Researcher: What surface of the target does the binder cover?

Modeller: The target is a head-tail connector protein from Gottschalkiaceae bacterium SANA. The binder's two helices cover a largely nonpolar helical face and neighbouring loops and strands. Structures and binding changes here are computed predictions, not measurements.

Researcher: The target sequence is MSTKLIAPAVTLPVELALVKQHLRLDVEDLSEDVLLNQFIRAAEGICEQYQGRVYSKKTYRNFSDHIPSFVKLPFPPLAAVVDVKLKLQDGTELTIPSADYYVDTASFCGRMIMKDPWKYAGFEIEPSGFQITFESGYEKIPESYAQALLLVIGQFYENRENLSPVNLFEIPFGVKALLAADRVVNV

The starting binder is GDDDDDEDEDEELREEMRQQRFEEFMERMMAEFAAAAKRKGGKKDVKVLLFLMLVIRYNYLNQ

Modelled complex:
Amino acid sequence: MSTKLIAPAVTLPVELALVKQHLRLDVEDLSEDVLLNQFIRAAEGICEQYQGRVYSKKTYRNFSDHIPSFVKLPFPPLAAVVDVKLKLQDGTELTIPSADYYVDTASFCGRMIMKDPWKYAGFEIEPSGFQITFESGYEKIPESYAQALLLVIGQFYENRENLSPVNLFEIPFGVKALLAADRVVNV
Amino acid sequence: GDDDDDEDEDEELREEMRQQRFEEFMERMMAEFAAAAKRKGGKKDVKVLLFLMLVIRYNYLNQ
């Protein structure tokens, strides 16, 4: 089983105006927008890496060699299953109707659950031919995640004139505390 | 299966996700880096992107 990014996030996890307000910048001054966007994406990467959750919605595809009874989908939180497809050995493609599976978005890792996995048992699929396309991420991230992002962005912005390898930093304890409750390291 | 086997699968999945998130970020930053390197006046953007990649890598290795 493998999972690939199909479409990157096109939205920001926090509004640029909110970032400017946090930094006490003029919201209508656009001169640093490129820099601030870079900081937002880097802070997102750091916090996602630490916490193990996806913030801005992205599209992934999960690949399996066989039709399972269910699949735990990586990159929580699962927002939606876009489609489920079978790539057959004869070169044809079959779309499994959404009526044939459940989508569990409530569990820690979301799941796609086949209602009757035997319904498709007669199909000969090619290697990695069972394919689930799904979205992960939030419509709006929790406030604590937004505050964590703002703390990291603030640190980048305060040091923006001295960005060099000698000024590397760890994630601040305050950021770790804000993200700890929902962190994907507990079993 | 055994409970130990399920825990090992969950640990492997978490590490795979952690590694893939890092690789996704680095691929995006490398693409932005390459685009900035081709632009007139992109030298400042290149320096910022390099620094951000190093910070992400540092935190990836120390998490």
């Amino acid at each position: 089983m493998s999972t690939k990014l199909i479409a990157p996030a096109v939205t920001l996890p926090v509004e640029l105006a909110l970032v400017k307000q946090h930094l006490r910048l003029d919201v209508e001054d656009l001169s640093e927008d490129v820099l601030l966007n870079q900081f937002i994406r880097a802070a997102e990467g750091i916090c996602e890496q630490y916490q193990g959750r996806v913030y801005s919605k992205k599209t992934y595809r999960n690949f399996s060699d066989h039709i399972p009874s269910f699949v735990k989908l990586p990159f929580p939180p699962l927002a939606a299953v876009v489609d489920v497809k079978l790539k057959l050995q004869d070169g044809t493609e079959l779309t499994i109707p959404s009526a044939d599976y459940y989508v569990d978005t409530a569990s820690f890792c979301g799941r796609m659950i086949m209602k009757d996995p035997w319904k498709y048992a007669g199909f000969e699929i090619e290697p990695s031919g069972f394919q689930i396309t799904f979205e992960s991420g939030y419509e709006k991230i929790p406030e604590s995640y937004a505050q964590a992002l703002l703390l990291v962005i603030g640190q980048f912005y305060e040091n923006r004139e001295n960005l060099s390898p000698v000024n590397l930093f760890e994630i601040p304890f305050g950021v770790k505390a804000l993200l700890a409750a929902d962190r994907v390291v507990n079993v | 299966g055994d409970d130990d086997d399920d825990e090992d699968e969950d640990e492997e999945l978490r590490e795979e996700m952690r590694q893939q998130r890092f690789e996704e970020f680095m691929e995006r930053m490398m693409a932005e880096f390459a685009a900035a390197a081709k632009r007139k006046g992109g030298k400042k953007d290149v320096k910022v992107l390099l620094f951000l990649m190093l910070v992400i890598r540092y935190n990836y290795l120390n998490q």

What does L49Y+L54F do in the first trial?

Modeller: Binder L49 rests against target Q38, and L54 against target P165, both from the second helix. The variant is predicted to bind more weakly and has no reliable pose. One or both rings may be too bulky.

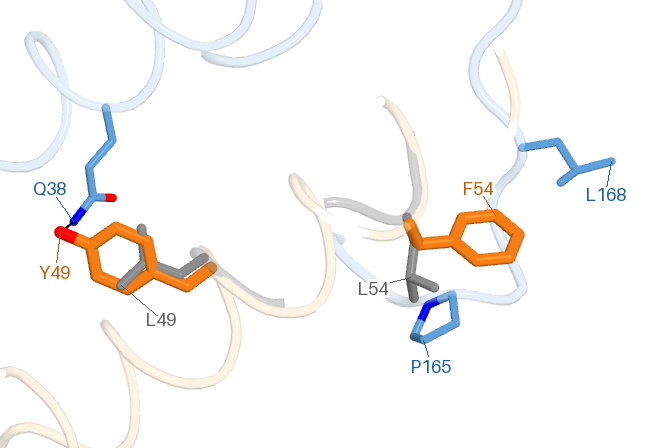
L54F and L49Y near target Q38, P165 and L168, with old side chains gray, new ones orange and target residues blue. Each close-up shows one of several predicted models, with close polar atoms joined by dashes; some don't hold up in repeat predictions, and the text doesn't count them.

Researcher: What about R14F?

Modeller: R14, in the binder's first helix, lies against target V184 and V185. Predicted affinity increases, and this becomes the baseline. F14 meets target C109, V184 and N186, a partly greasy patch that probably suits a ring better than a charge.

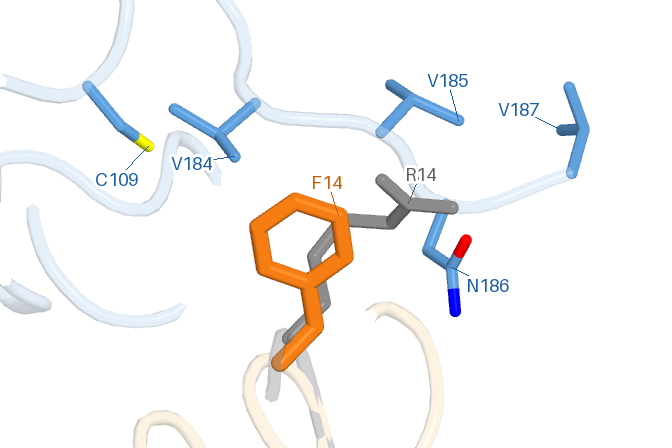
R14F beside target C109 and V184 to V187.

Researcher: And E32D+F51Q+L52H?

Modeller: Binder E32 grazes target Q38. F51 contacts target F156, L163, S164 and L168, while L52 sits among target Q38, F39, A42 and F156. Predicted affinity decreases sharply, leaving no dependable pose. Burying two polar groups in this hydrophobic core is the likely cost.

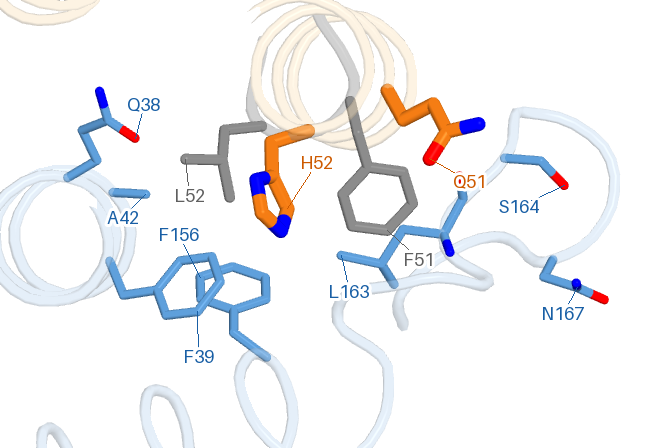
L52H and F51Q near target F39, A42, F156 and L163.

Researcher: How does F22N+L52M+Y60W fare?

Modeller: Besides changing core residue L52, it replaces binder F22, which brushes target Q49, and binder Y60, which leans on it. This is a much poorer predicted binder. Its placement is uncertain, and no single edit can be blamed.

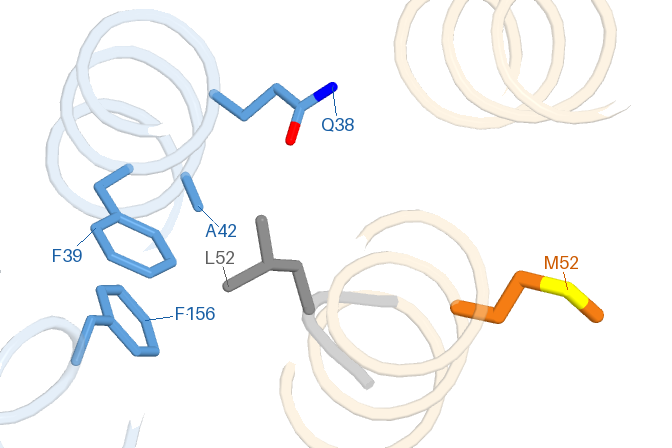
L52M overlaid on the earlier pose, with target Q38, F39, A42 and F156.

Researcher: Take R21K+F22Y+L49N.

Modeller: Binder R21 lies against target E48, G52 and F75, F22 skims target Q49, and L49 meets target Q38. The variant is predicted to bind far more weakly, without a settled pose. Asparagine may be too short and polar at 49, though it isn't tested alone.

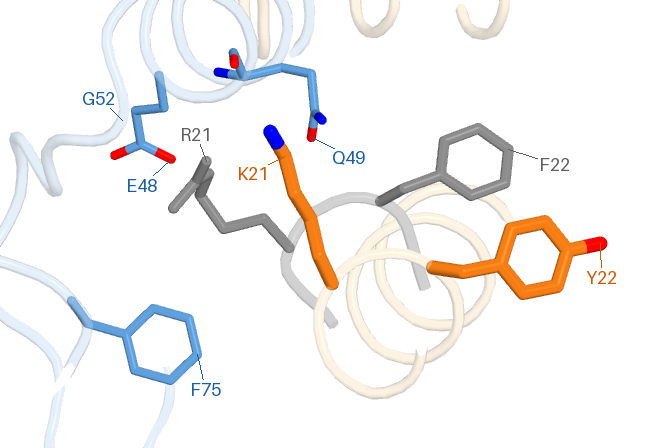
F22Y and R21K overlaid on the earlier pose, with target E48, Q49, G52 and F75.

Researcher: What happens with R18H+R21P?

Modeller: Binder R18 has a backbone-mediated hydrogen bond with target Q49, and R21 sits by target G52 and F75. Predicted affinity decreases greatly, and no trustworthy pose emerges. Proline lacks a backbone NH and plausibly disrupts the first helix.

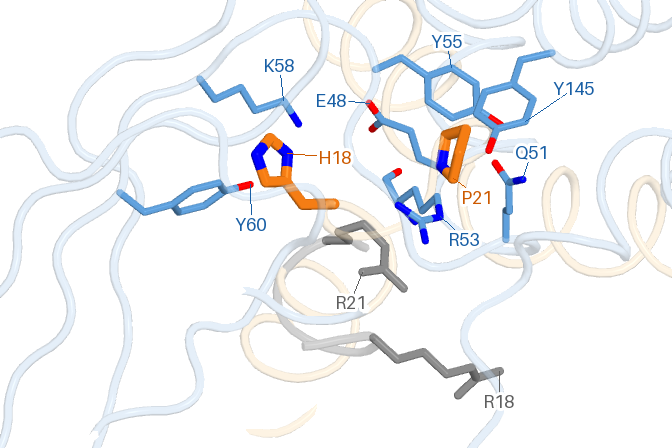
R21P and R18H overlaid on the earlier pose, with target residues including E48 and R53.

Researcher: And E11H+V48F?

Modeller: Binder E11 hardly reaches target N186, while V48 nestles against target L35 and L163. The pair makes a far poorer predicted binder with no clear placement. Phenylalanine may overfill the valine's space.

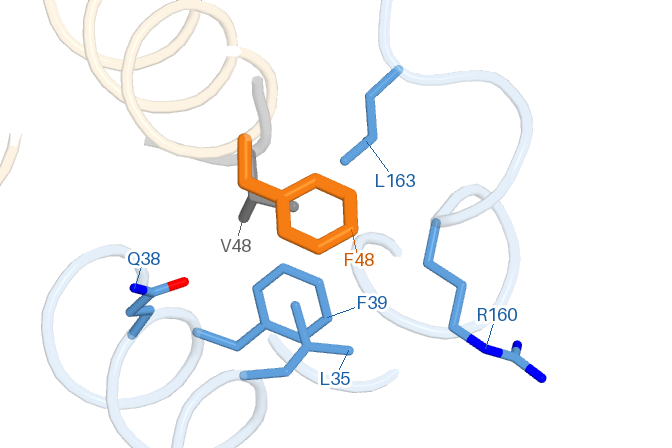
V48F among target L35, Q38, F39, R160 and L163.

Researcher: What of F51L+I56V?

Modeller: Binder F51 spans target F156, L163, S164 and L168, and I56 covers target A42 and I46. Predicted affinity decreases. V56 keeps both partners, but L51 retains only L163, suggesting that leucine underfills the ring's site.

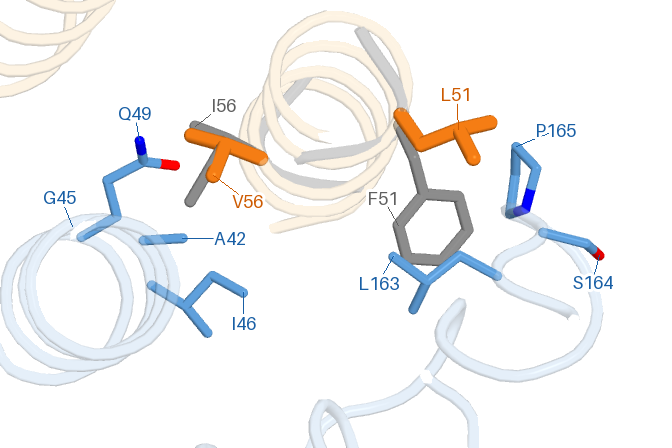
F51L and I56V near target A42, I46 and L163.

Researcher: What does R28W do?

Modeller: Binder R28 hydrogen-bonds to the backbone of target A9 and lies against target R41, a like charge. Predicted affinity is essentially unchanged, so the baseline stays. W28 contacts target Q38 and R41, and binder E32 gains a hydrogen bond to Q38. Relieving the repulsion may only offset the lost backbone bond.

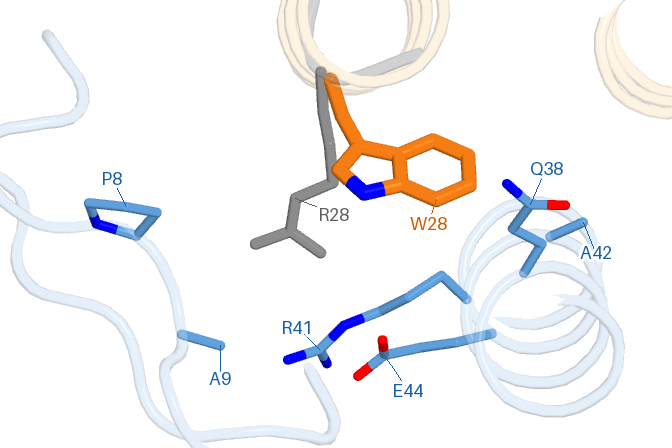
R28W beside target A9, Q38 and R41.

Researcher: How about F25W+Y58F?

Modeller: Binder F25 lies on target R41, A42 and G45, and Y58 on target L168, F169 and E170. The variant is predicted to bind much more weakly, with no convincing pose. Tryptophan may not fit so close to the target helix, or the tyrosine hydroxyl may matter.

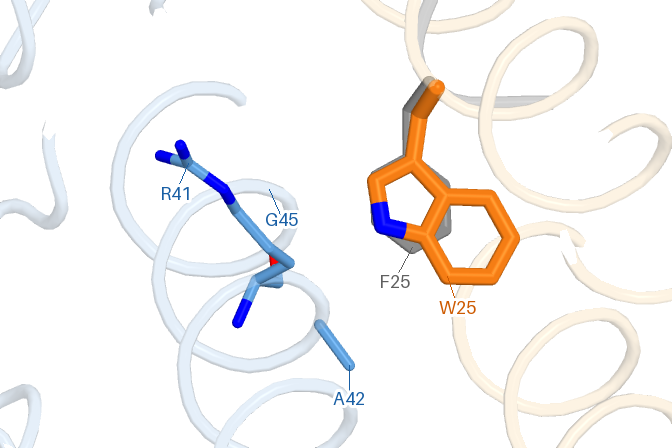
F25W against target R41, A42 and G45.

Researcher: And F14Q+E24V?

Modeller: Binder F14 touches target C109, V184 and N186. E24 contacts target L5 and hydrogen-bonds to target Y60. This is a poorer predicted binder. Q14 loses C109 and V24 keeps only L5, so either lost packing or the lost hydrogen bond could be responsible.

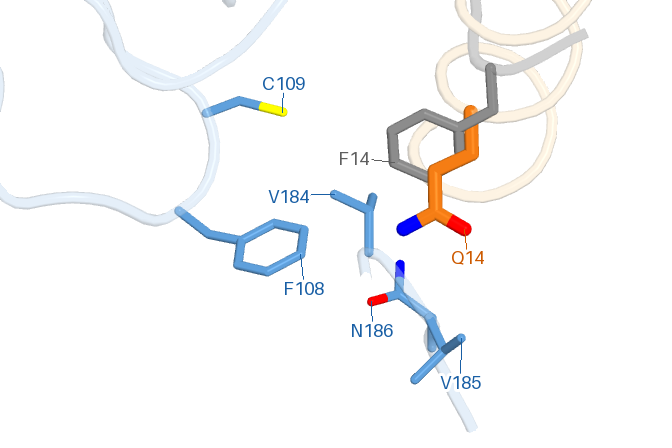
F14Q near target C109, V184 and N186.

Researcher: What comes of E11D+L13S+F51I?

Modeller: Binder E11 is marginally in touch with target N186, as L13 is with target K72 and P74, while F51 occupies the core by target F156. Predicted affinity decreases steeply, and the pose is unreliable. Losing the ring at 51 is again a suspect, though serine could also loosen the first helix.

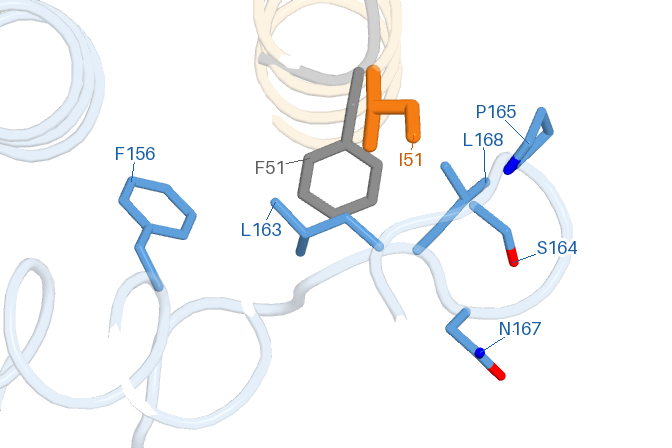
F51I among target F156, L163, S164 and L168.

Researcher: What about I56Y+Q63N?

Modeller: Binder I56 sits on target A42 and I46, and the terminal Q63 on target Y50. The variant is predicted to bind far more tightly and becomes the baseline. Y56 stretches across target G45, I46 and Q49, while N63 keeps Y50 and adds hydrogen bonds to target E170 and K176. Broader packing and polar anchoring may both contribute.

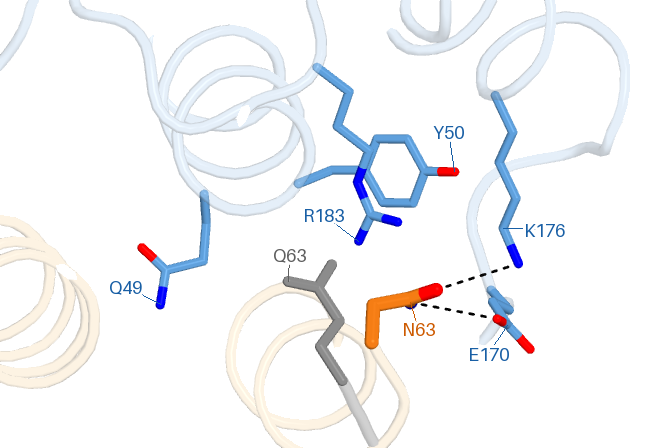
Q63N near target Y50, E170 and K176.

Researcher: And L49R?

Modeller: Binder L49 still rests on target Q38. Predicted affinity decreases drastically, with no credible pose. That modest contact doesn't explain so large an effect, but tyrosine and asparagine here also appear in poorer variants, so leucine's shape and nonpolar character may matter.

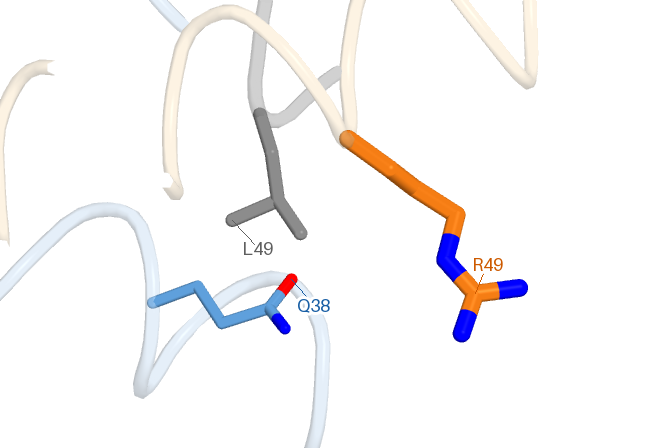
L49R beside target Q38.

Researcher: How does F51W compare?

Modeller: Binder F51 now contacts target F156, L163, S164, N167 and L168. Predicted affinity holds about level, and the baseline keeps phenylalanine. W51 trades L168 for N159 and F169 and hydrogen-bonds to the backbone of N167. The site seems to accept either large ring.

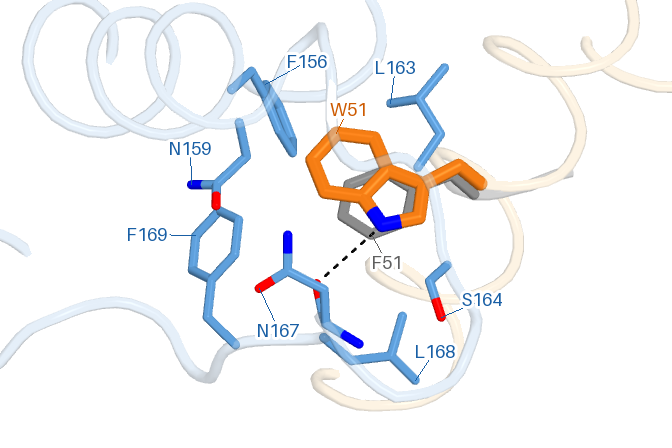
W51, from the F51W edit, among target F156, N159, N167 and F169.

Researcher: What does R21M+R28W+L52I do?

Modeller: In this baseline, binder R21 touches target Q49, R28 touches target R41, and L52 sits among target Q38, F39, A42 and F156. The result is a better predicted binder and the new baseline. M21 settles on target G52 and F75, W28 covers Q38 and R41, and I52 keeps leucine's partners. Binder Q20 loses a hydrogen bond to target T3, while E32 gains one to Q38. Methionine plausibly suits its nonpolar patch, but the credit can't be divided, and R28W alone was neutral on an earlier baseline.

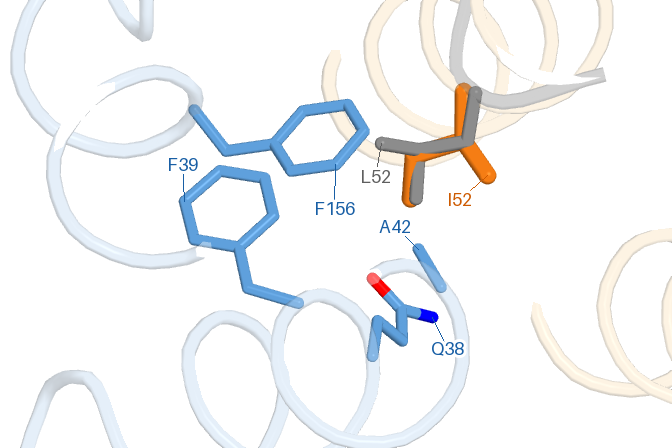
L52I among target Q38, F39, A42 and F156.

Researcher: And V48I?

Modeller: Binder V48 contacts target L35, F39 and L163. Predicted affinity barely moves, so valine stays. I48 has the same partners, suggesting that the extra carbon fits but adds little.

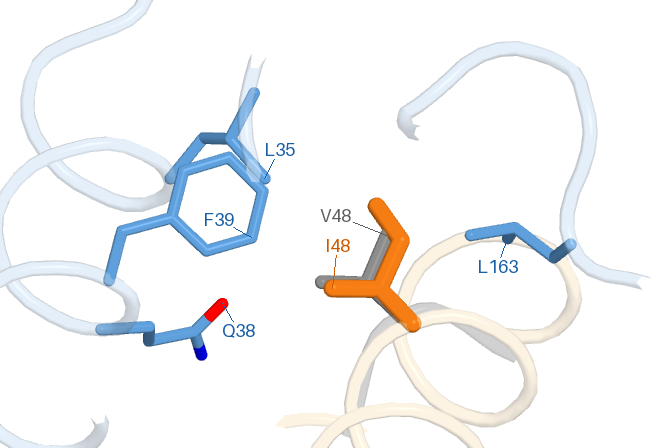
V48I near target L35, F39 and L163.

Researcher: Which design is best overall?

Modeller: The one carrying R14F+R21M+R28W+L52I+I56Y+Q63N, which is predicted to bind far more tightly than the start, with a confidently modelled interface.

Its sequence is GDDDDDEDEDEELFEEMRQQMFEEFMEWMMAEFAAAAKRKGGKKDVKVLLFIMLVYRYNYLNN

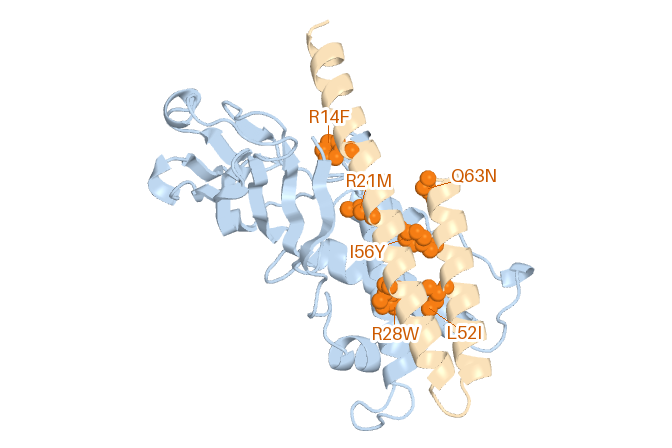
The final complex, with the target pale blue, the binder pale orange and side chains changed from the start as orange spheres.

Researcher: What does this target want from a binder?

Modeller: The predictions favor a closely fitted hydrophobic core on the binder's second helix, facing target L35, F39, A42, F156 and L163. That means valine or isoleucine at 48, leucine at 49, a large aromatic at 51, and leucine or isoleucine at 52. Tyrosine at 56 and asparagine at 63 are favored as a pair, one packing by target I46 and the other bonding to target E170 and K176.

On the first helix, they favor phenylalanine at 14 against target C109 and V184 and, less certainly, methionine at 21 against target F75. Binder F25 and Y58 are worth keeping, as are the salt bridges from binder D10 to target K72 and binder E24 to target K58.

Arginine at 49 is clearly disfavored. Judging only from combined edits, the predictions also argue against polar residues at 51 and 52, smaller side chains at 51, bulkier rings at 25 and 48, and proline within the first helix.